The target is a plasmid stabilization system protein from Cyanophyceae.

Target sequence: MQPDDQVRIINALDTLVKDFTGLDIKSLKGRPELRLRVGKYRVLFIEDKDNQLYVIAAIGSRGDVYK

Starting nanobody, numbered sequentially along the chain: QVQLVESGGGLVQAGGSLRLSCAVSGRPFSPLTMGWFRQAPGKEREFVAGIYLLKDKTYVADSAKGRFTISRDNAKNSVYLQMDSLKPEDTALYYCAARDSVPKKLEDLGGGELYWGQGTQVTVSS

Modelled complex:
């Protein structure tokens, strides 16, 4: 993963906590994870409402992240 | 598959109130955005109110601002539309809608692919 891509993903995760409405988020059929798209990467995460935080389950390219 | 079931419609006098409910059921599916639309006879369906389910952030259309409130109850898997100070022009078939994505603005909820309820009739008499 290139350094610029790492920075973009970190910035998107920070935005997710603050104001998610500018982000490309989709729920997944048959899975508890949500998907955040950042360029060519996908971040799978789960909302932990009890602790008011997001748990990152996977980060990867569009084809690999669902494995 | 997800199903949306509206309830709470009916006949009410102008100035009155109604609370619409939308129950979400079916196979595991966590909608991210939900809202209410309405369609009066001879008119196009219009956005009324929306809510982001990741954060209880809401938007109400200008025609209903200050009179209608959208909310949700996670424990009951339901979204509500509280309608106060009702006017005859609010008469319409009210639809609950849901999608598995997050629009940039809630007023643009209808710009994506939606799951729809069957609708509940609201009639406001003078």
């Amino acid at each position: 993963m290139q350094p610029d891509d790492q920075v973009r993903i970190i910035n998107a995760l920070d935005t997710l906590v603050k104001d998610f409405t500018g982000l490309d988020i989709k729920s997944l059929k048959g899975r508890p994870e949500l998907r955040l798209r950042v360029g060519k990467y996908r971040v799978l995460f789960i909302e932990d409402k009890d602790n008011q935080l997001y748990v990152i389950a996977a980060i990867g390219s569009r084809g690999d992240v669902y494995k | 598959q997800v199903q949306l079931v509206e309830s709470g419609g009916g006949l009410v006098q102008a100035g009155g109130s109604l609370r619409l409910s939308c129950a979400v059921s079916g196979r595991p599916f966590s909608p991210l955005t939900m809202g209410w639309f309405r369609q009066a006879p001879g008119k196009e369906r219009e956005f009324v109110a929306g809510i982001y389910l990741l954060k209880d952030k809401t938007y109400v259309a200008d025609s209903a601002k200050g009179r209608f409130t959208i909310s949700r109850d996670n424990a009951k898997n339901s979204v509500y539309l509280q309608m106060d100070s009702l006017k005859p022009e609010d008469t319409a078939l009210y639809y609950c809608a849901a999608r598995d994505s997050v629009p940039k603005k809630l007023e643009d909820l209808g710009g994506g692919e939606l799951y729809w309820g069957q609708g509940t009739q609201v009639t406001v008499s003078s």

All structures and binding outcomes described here were computed, and none was measured.

The first candidate carried S30L, in CDR1 of the nanobody, where the serine's backbone formed a hydrogen bond with target S27. The modelled interaction got weaker, and the starting design remained the running best. The mutant could not be placed reliably on the target. Since leucine has the same backbone groups as serine, the original contact does not explain the decline.

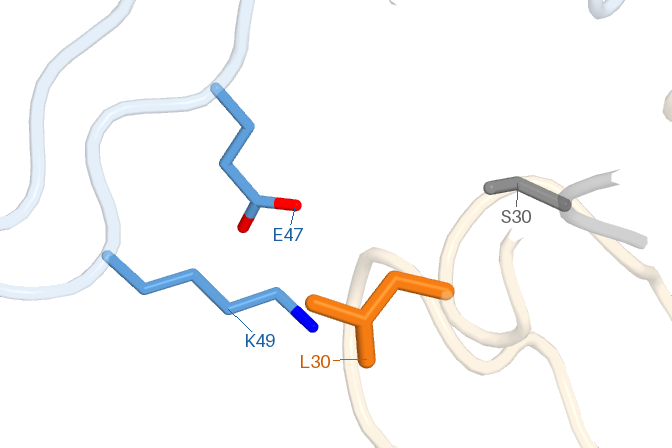
S30L laid onto the earlier design's pose, with the old side chain in gray, the new one in orange and target residues E47 and K49 in blue. Dashes in these pictures mark polar contacts in a single prediction; some don't hold up in repeat predictions, and the text doesn't count them.

T33A shortened a CDR1 residue that had no consistent contact with the target. Predicted affinity increased, making this candidate the running best. The alanine made no steady contact either, but nanobody P28 now packed against target R31 and P32, and nanobody S30 hydrogen-bonded to the backbone of target P32. The smaller side chain may have acted indirectly, letting the loop settle closer to the target.

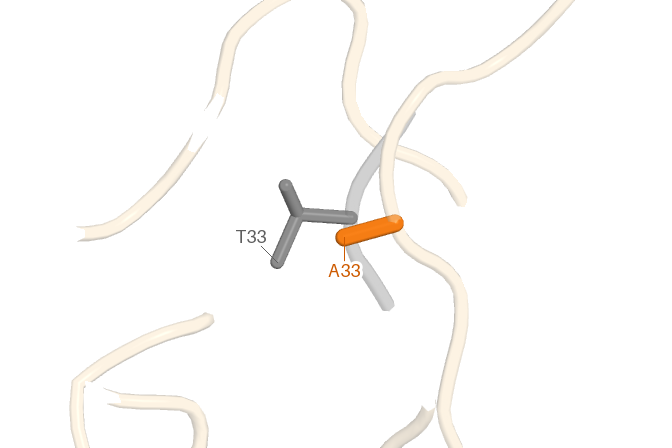
T33A, with no target residue near enough to be drawn.

With A33 in place, K57R exchanged one basic residue for another at a CDR2 position that lacked a steady partner. Predicted affinity was essentially unchanged, and the mutation was not kept. The arginine formed a salt bridge with target D19, and nanobody K55 hydrogen-bonded to the backbone of target V17. However, CDR1 lost its contacts with target P32, and nanobody L54 no longer packed against target L34. These gains and losses may have cancelled.

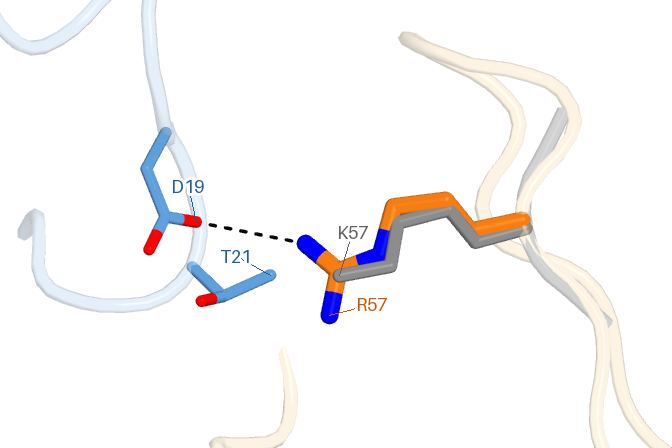
K57R beside target D19 and T21.

L32R put a charge in CDR1, replacing a leucine that lay against target I25, K26 and L34. The modelled interaction became much weaker, and no dependable pose emerged. Target I25 and L34 offer a nonpolar surface that suits leucine. Arginine would probably have to shed water there without compensation, close to the like charge of target K26.

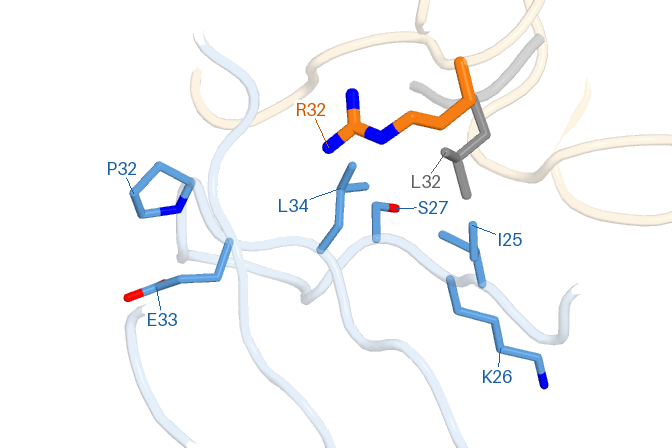
L32R among target I25, K26, S27, P32, E33 and L34.

In CDR2, L53Y enlarged a residue that only grazed target E47. Predicted affinity increased greatly, and the design carrying T33A/L53Y became the running best. The tyrosine packed against target L34 and K49, and its backbone hydrogen-bonded to K49. An aromatic ring can cover both a leucine and the hydrocarbon stem of a lysine, so it probably filled space that the old residue had left unused. CDR1 also adjusted: nanobody F29 replaced P28 against target R31 and P32, while nanobody L32 gained a contact with target S27 and nanobody S30 lost its bond to that residue.

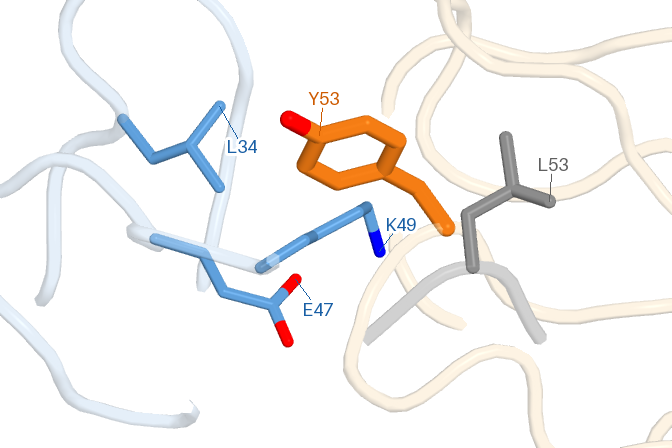
L53Y with target L34, E47 and K49.

K55G/V102N altered two loops together. In the running best, K55 of CDR2 packed against target F20 and Y54, hydrogen-bonded to the backbone of target V17, and used its own backbone to bond with target E47. V102 of CDR3 rested on target F20 and I25. The pair caused a large decrease in predicted affinity and left the binding pose uncertain. Both mutations plausibly removed nonpolar cover from target F20, although this candidate could not separate their effects.

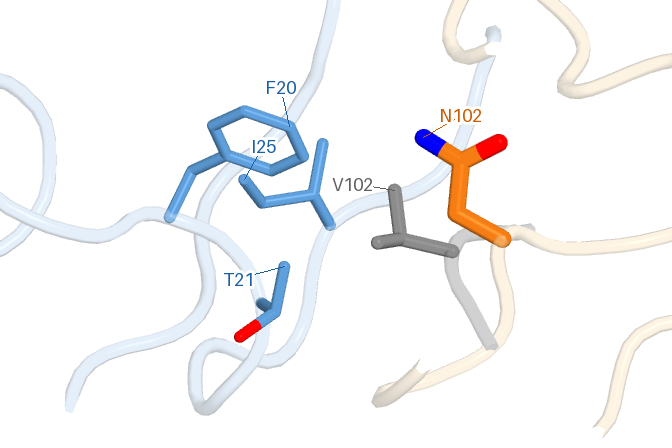
V102N laid onto the earlier design's pose, near target F20, T21 and I25.

K55I/K104Q replaced the same lysine, with its contacts to target V17, F20, E47 and Y54, along with a CDR3 lysine that just brushed target T21. The modelled interaction was far weaker. The isoleucine retained only the packing on target F20, and the glutamine remained at the margin of target T21. Nanobody Y53 lost its hydrogen bond to target K49, and CDR1 met the target through P28 in place of F29. The lost contacts point toward position 55, but a contribution from K104Q could not be excluded.

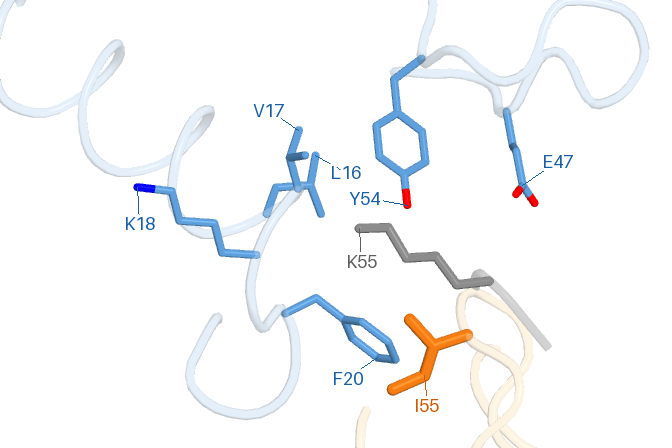
K55I surrounded by target L16, V17, K18, F20, E47 and Y54.

D56Y substituted an aromatic ring for the CDR2 aspartate that formed a salt bridge with target K49. Predicted affinity decreased. The tyrosine packed against the same lysine, but could not pair with its charge. With nanobody Y53 already lying along that side chain, a negative partner was apparently worth more than another ring.

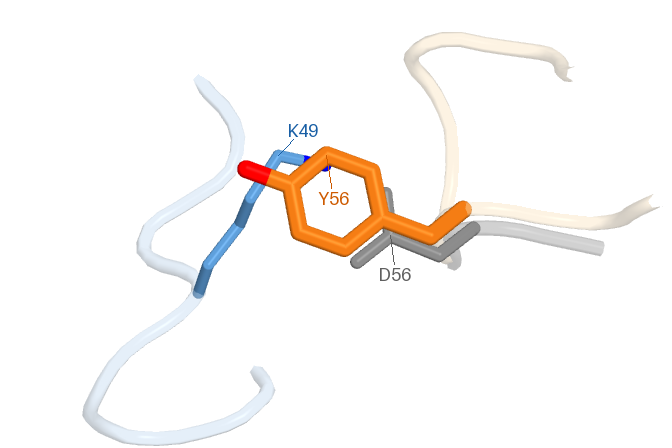
D56Y next to target K49.

K55G was then tested alone, removing the side chain that reached target V17, F20 and Y54. This made the modelled interaction much weaker. The glycine was only in faint contact with target F20, E47 and K49. Elsewhere, nanobody D100 gained packing on target S27, while nanobody F29 and L32 each lost contacts. Losing the lysine was therefore enough for a large penalty even with V102 intact, probably because glycine left its site empty and made the loop more flexible.

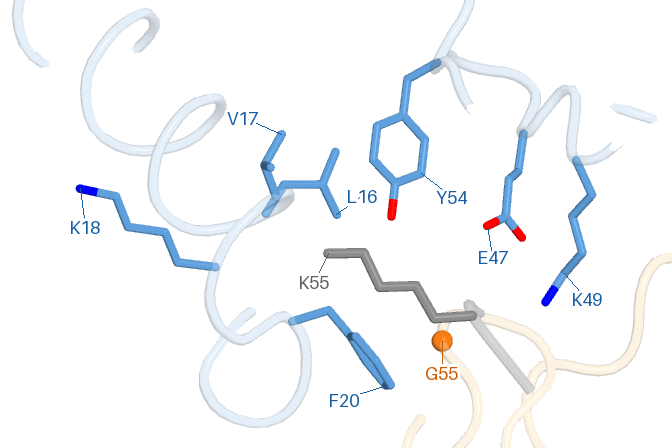
K55G with target L16, V17, K18, F20, E47, K49 and Y54.

L32G/D100F changed two nanobody residues that met the same target strand. L32 packed against target I25, K26, S27 and L34, while D100 of CDR3 bonded to target S27 both backbone to backbone and through a side-chain hydrogen bond. Predicted affinity fell steeply, and the model gave no trustworthy arrangement of the complex. Glycine would give up the leucine's packing, and phenylalanine would bring a bulky nonpolar ring to a polar contact. Either could have been responsible.

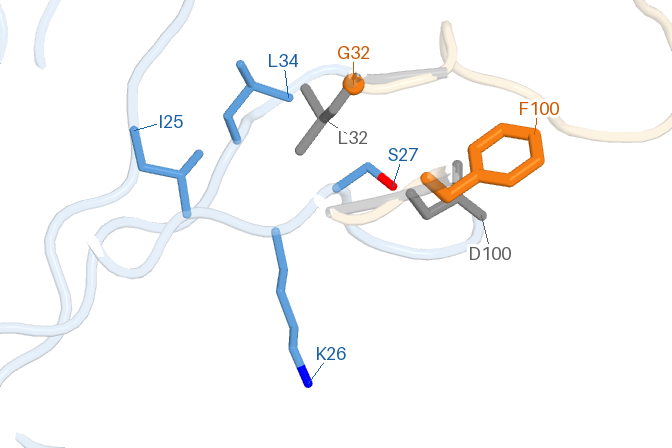
L32G and D100F laid onto the earlier design's pose, with target I25, K26, S27 and L34.

K55N offered a shorter, neutral, polar residue in place of the lysine that spanned target V17, F20, E47 and Y54. The modelled interaction weakened, though less than with glycine. The asparagine kept only the contact with target F20, and nanobody P28 again took over from F29 at the target surface. An amide can donate hydrogen bonds, but this one was probably too close to the main chain to reach the backbone of target V17.

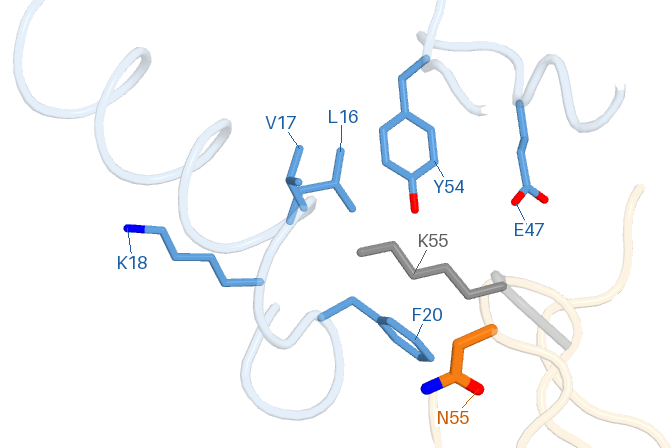
K55N near target L16, V17, K18, F20, E47 and Y54.

K55V placed a small, branched hydrophobic residue at that site, where the lysine had combined packing with hydrogen bonding. A large decrease in predicted affinity followed. The valine still touched target F20, but the nanobody shifted on the target, its Y53 leaving target L34 and its F29 leaving target R31 and P32. Touching F20 was evidently insufficient. Position 55 seemed to need both length and a hydrogen-bond donor at the tip.

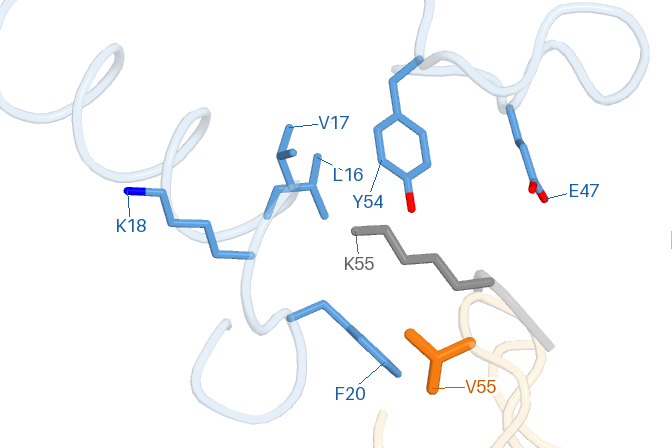
K55V near target L16, V17, K18, F20, E47 and Y54.

Y52E introduced an acid into CDR2, where the tyrosine packed against target F20 and T21. The modelled interaction got much weaker, with no pose that could be relied on. Glutamate lacks the broad face of an aromatic ring, and holding its charge against a phenylalanine would likely be costly.

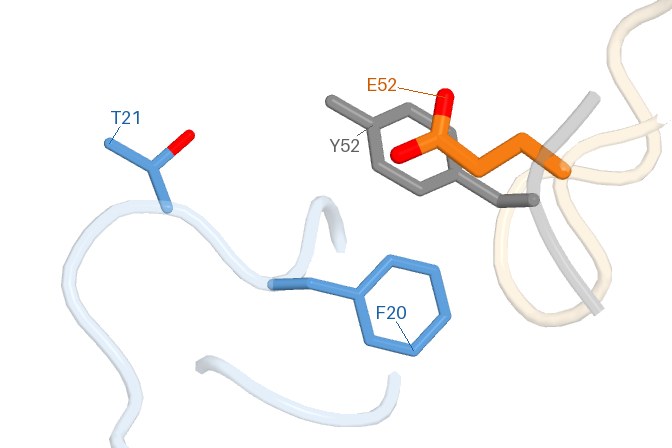
Y52E facing target F20 and T21.

F29W enlarged the CDR1 ring that lay on the target loop formed by G30, R31 and P32. Predicted affinity stayed about the same, so the running best kept its phenylalanine. Tryptophan packed against the same residues, suggesting that the loop had room for a larger ring but offered it little more to touch.

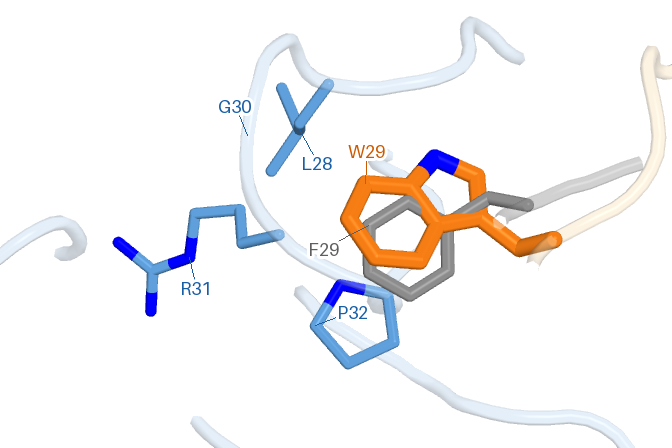
F29W with target L28, G30, R31 and P32.

Y53K/S101V replaced the CDR2 tyrosine that contacted target L34 and K49, together with a CDR3 serine that scarcely reached target I25. Predicted affinity decreased sharply, and the nanobody's position on the target could not be established. A lysine at 53 would give up the ring's packing and bring a positive charge near target K49. That is a plausible cause, but neither mutation was tested alone.

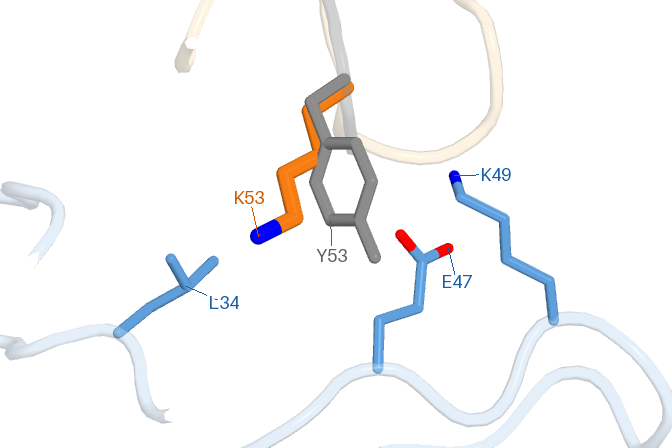
Y53K laid onto the earlier design's pose, beside target L34, E47 and K49.

S30L/K55R combined a CDR1 mutation with one in CDR2. In the running best, S30 had no steady target contact, while K55 still engaged target V17, F20, E47 and Y54. The modelled interaction got stronger, and both mutations were carried forward. The arginine preserved all of the lysine's contacts and added a hydrogen bond to target Y54, as suits a long side chain with a tip rich in donors. The leucine's backbone bonded to target S27, nanobody V102 gained a backbone-to-backbone bond with target I25, and nanobody F29 lost its packing on target R31 and P32. S30L alone had lowered predicted affinity in the starting design, but its surroundings had since changed, so the gain cannot be assigned to either mutation.

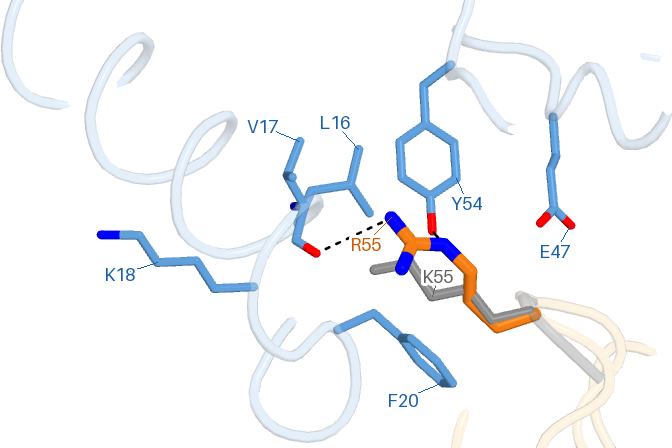
K55R with target L16, V17, K18, F20, E47 and Y54.

This candidate, T33A/L53Y/S30L/K55R relative to the starting nanobody, was the best overall. Its predicted affinity was far higher than that of the start, and its interface was modelled with confidence.

Final sequence: QVQLVESGGGLVQAGGSLRLSCAVSGRPFLPLAMGWFRQAPGKEREFVAGIYYLRDKTYVADSAKGRFTISRDNAKNSVYLQMDSLKPEDTALYYCAARDSVPKKLEDLGGGELYWGQGTQVTVSS

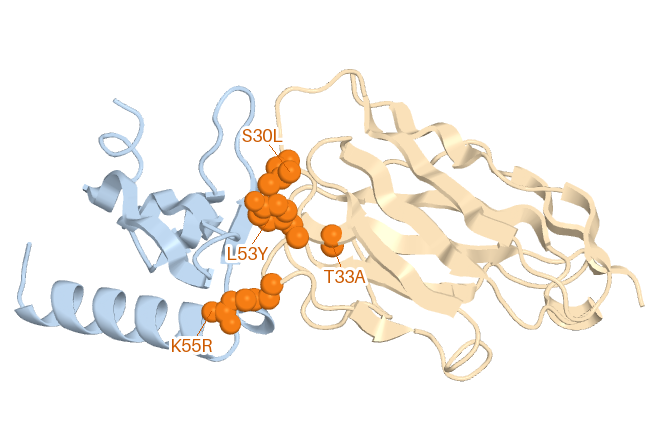
The whole final complex, with the target in pale blue, the nanobody in pale orange and the side chains that differ from the start as orange spheres.

The predictions favor a binder that covers the target's nonpolar surface at F20, I25 and L34 and forms polar contacts around it. On the nanobody, this means a hydrophobic residue such as leucine at 32 and aromatic rings at 52 and 53, supported by the packing of L54 and V102. Position 55 is best served by a long basic side chain, lysine or arginine, that lies against target F20 and Y54 and reaches the backbone of V17. An acid at 56 pairs with target K49. In the best model, the backbones of nanobody residues 30, 100 and 102 also bond to the target strand at I25 and S27. Alanine is preferred to threonine at 33, while positions 29 and 57 tolerate conservative exchanges. The predictions disfavor a charge at 32 or 52, a short side chain at 55, and the loss of the salt bridge at 56.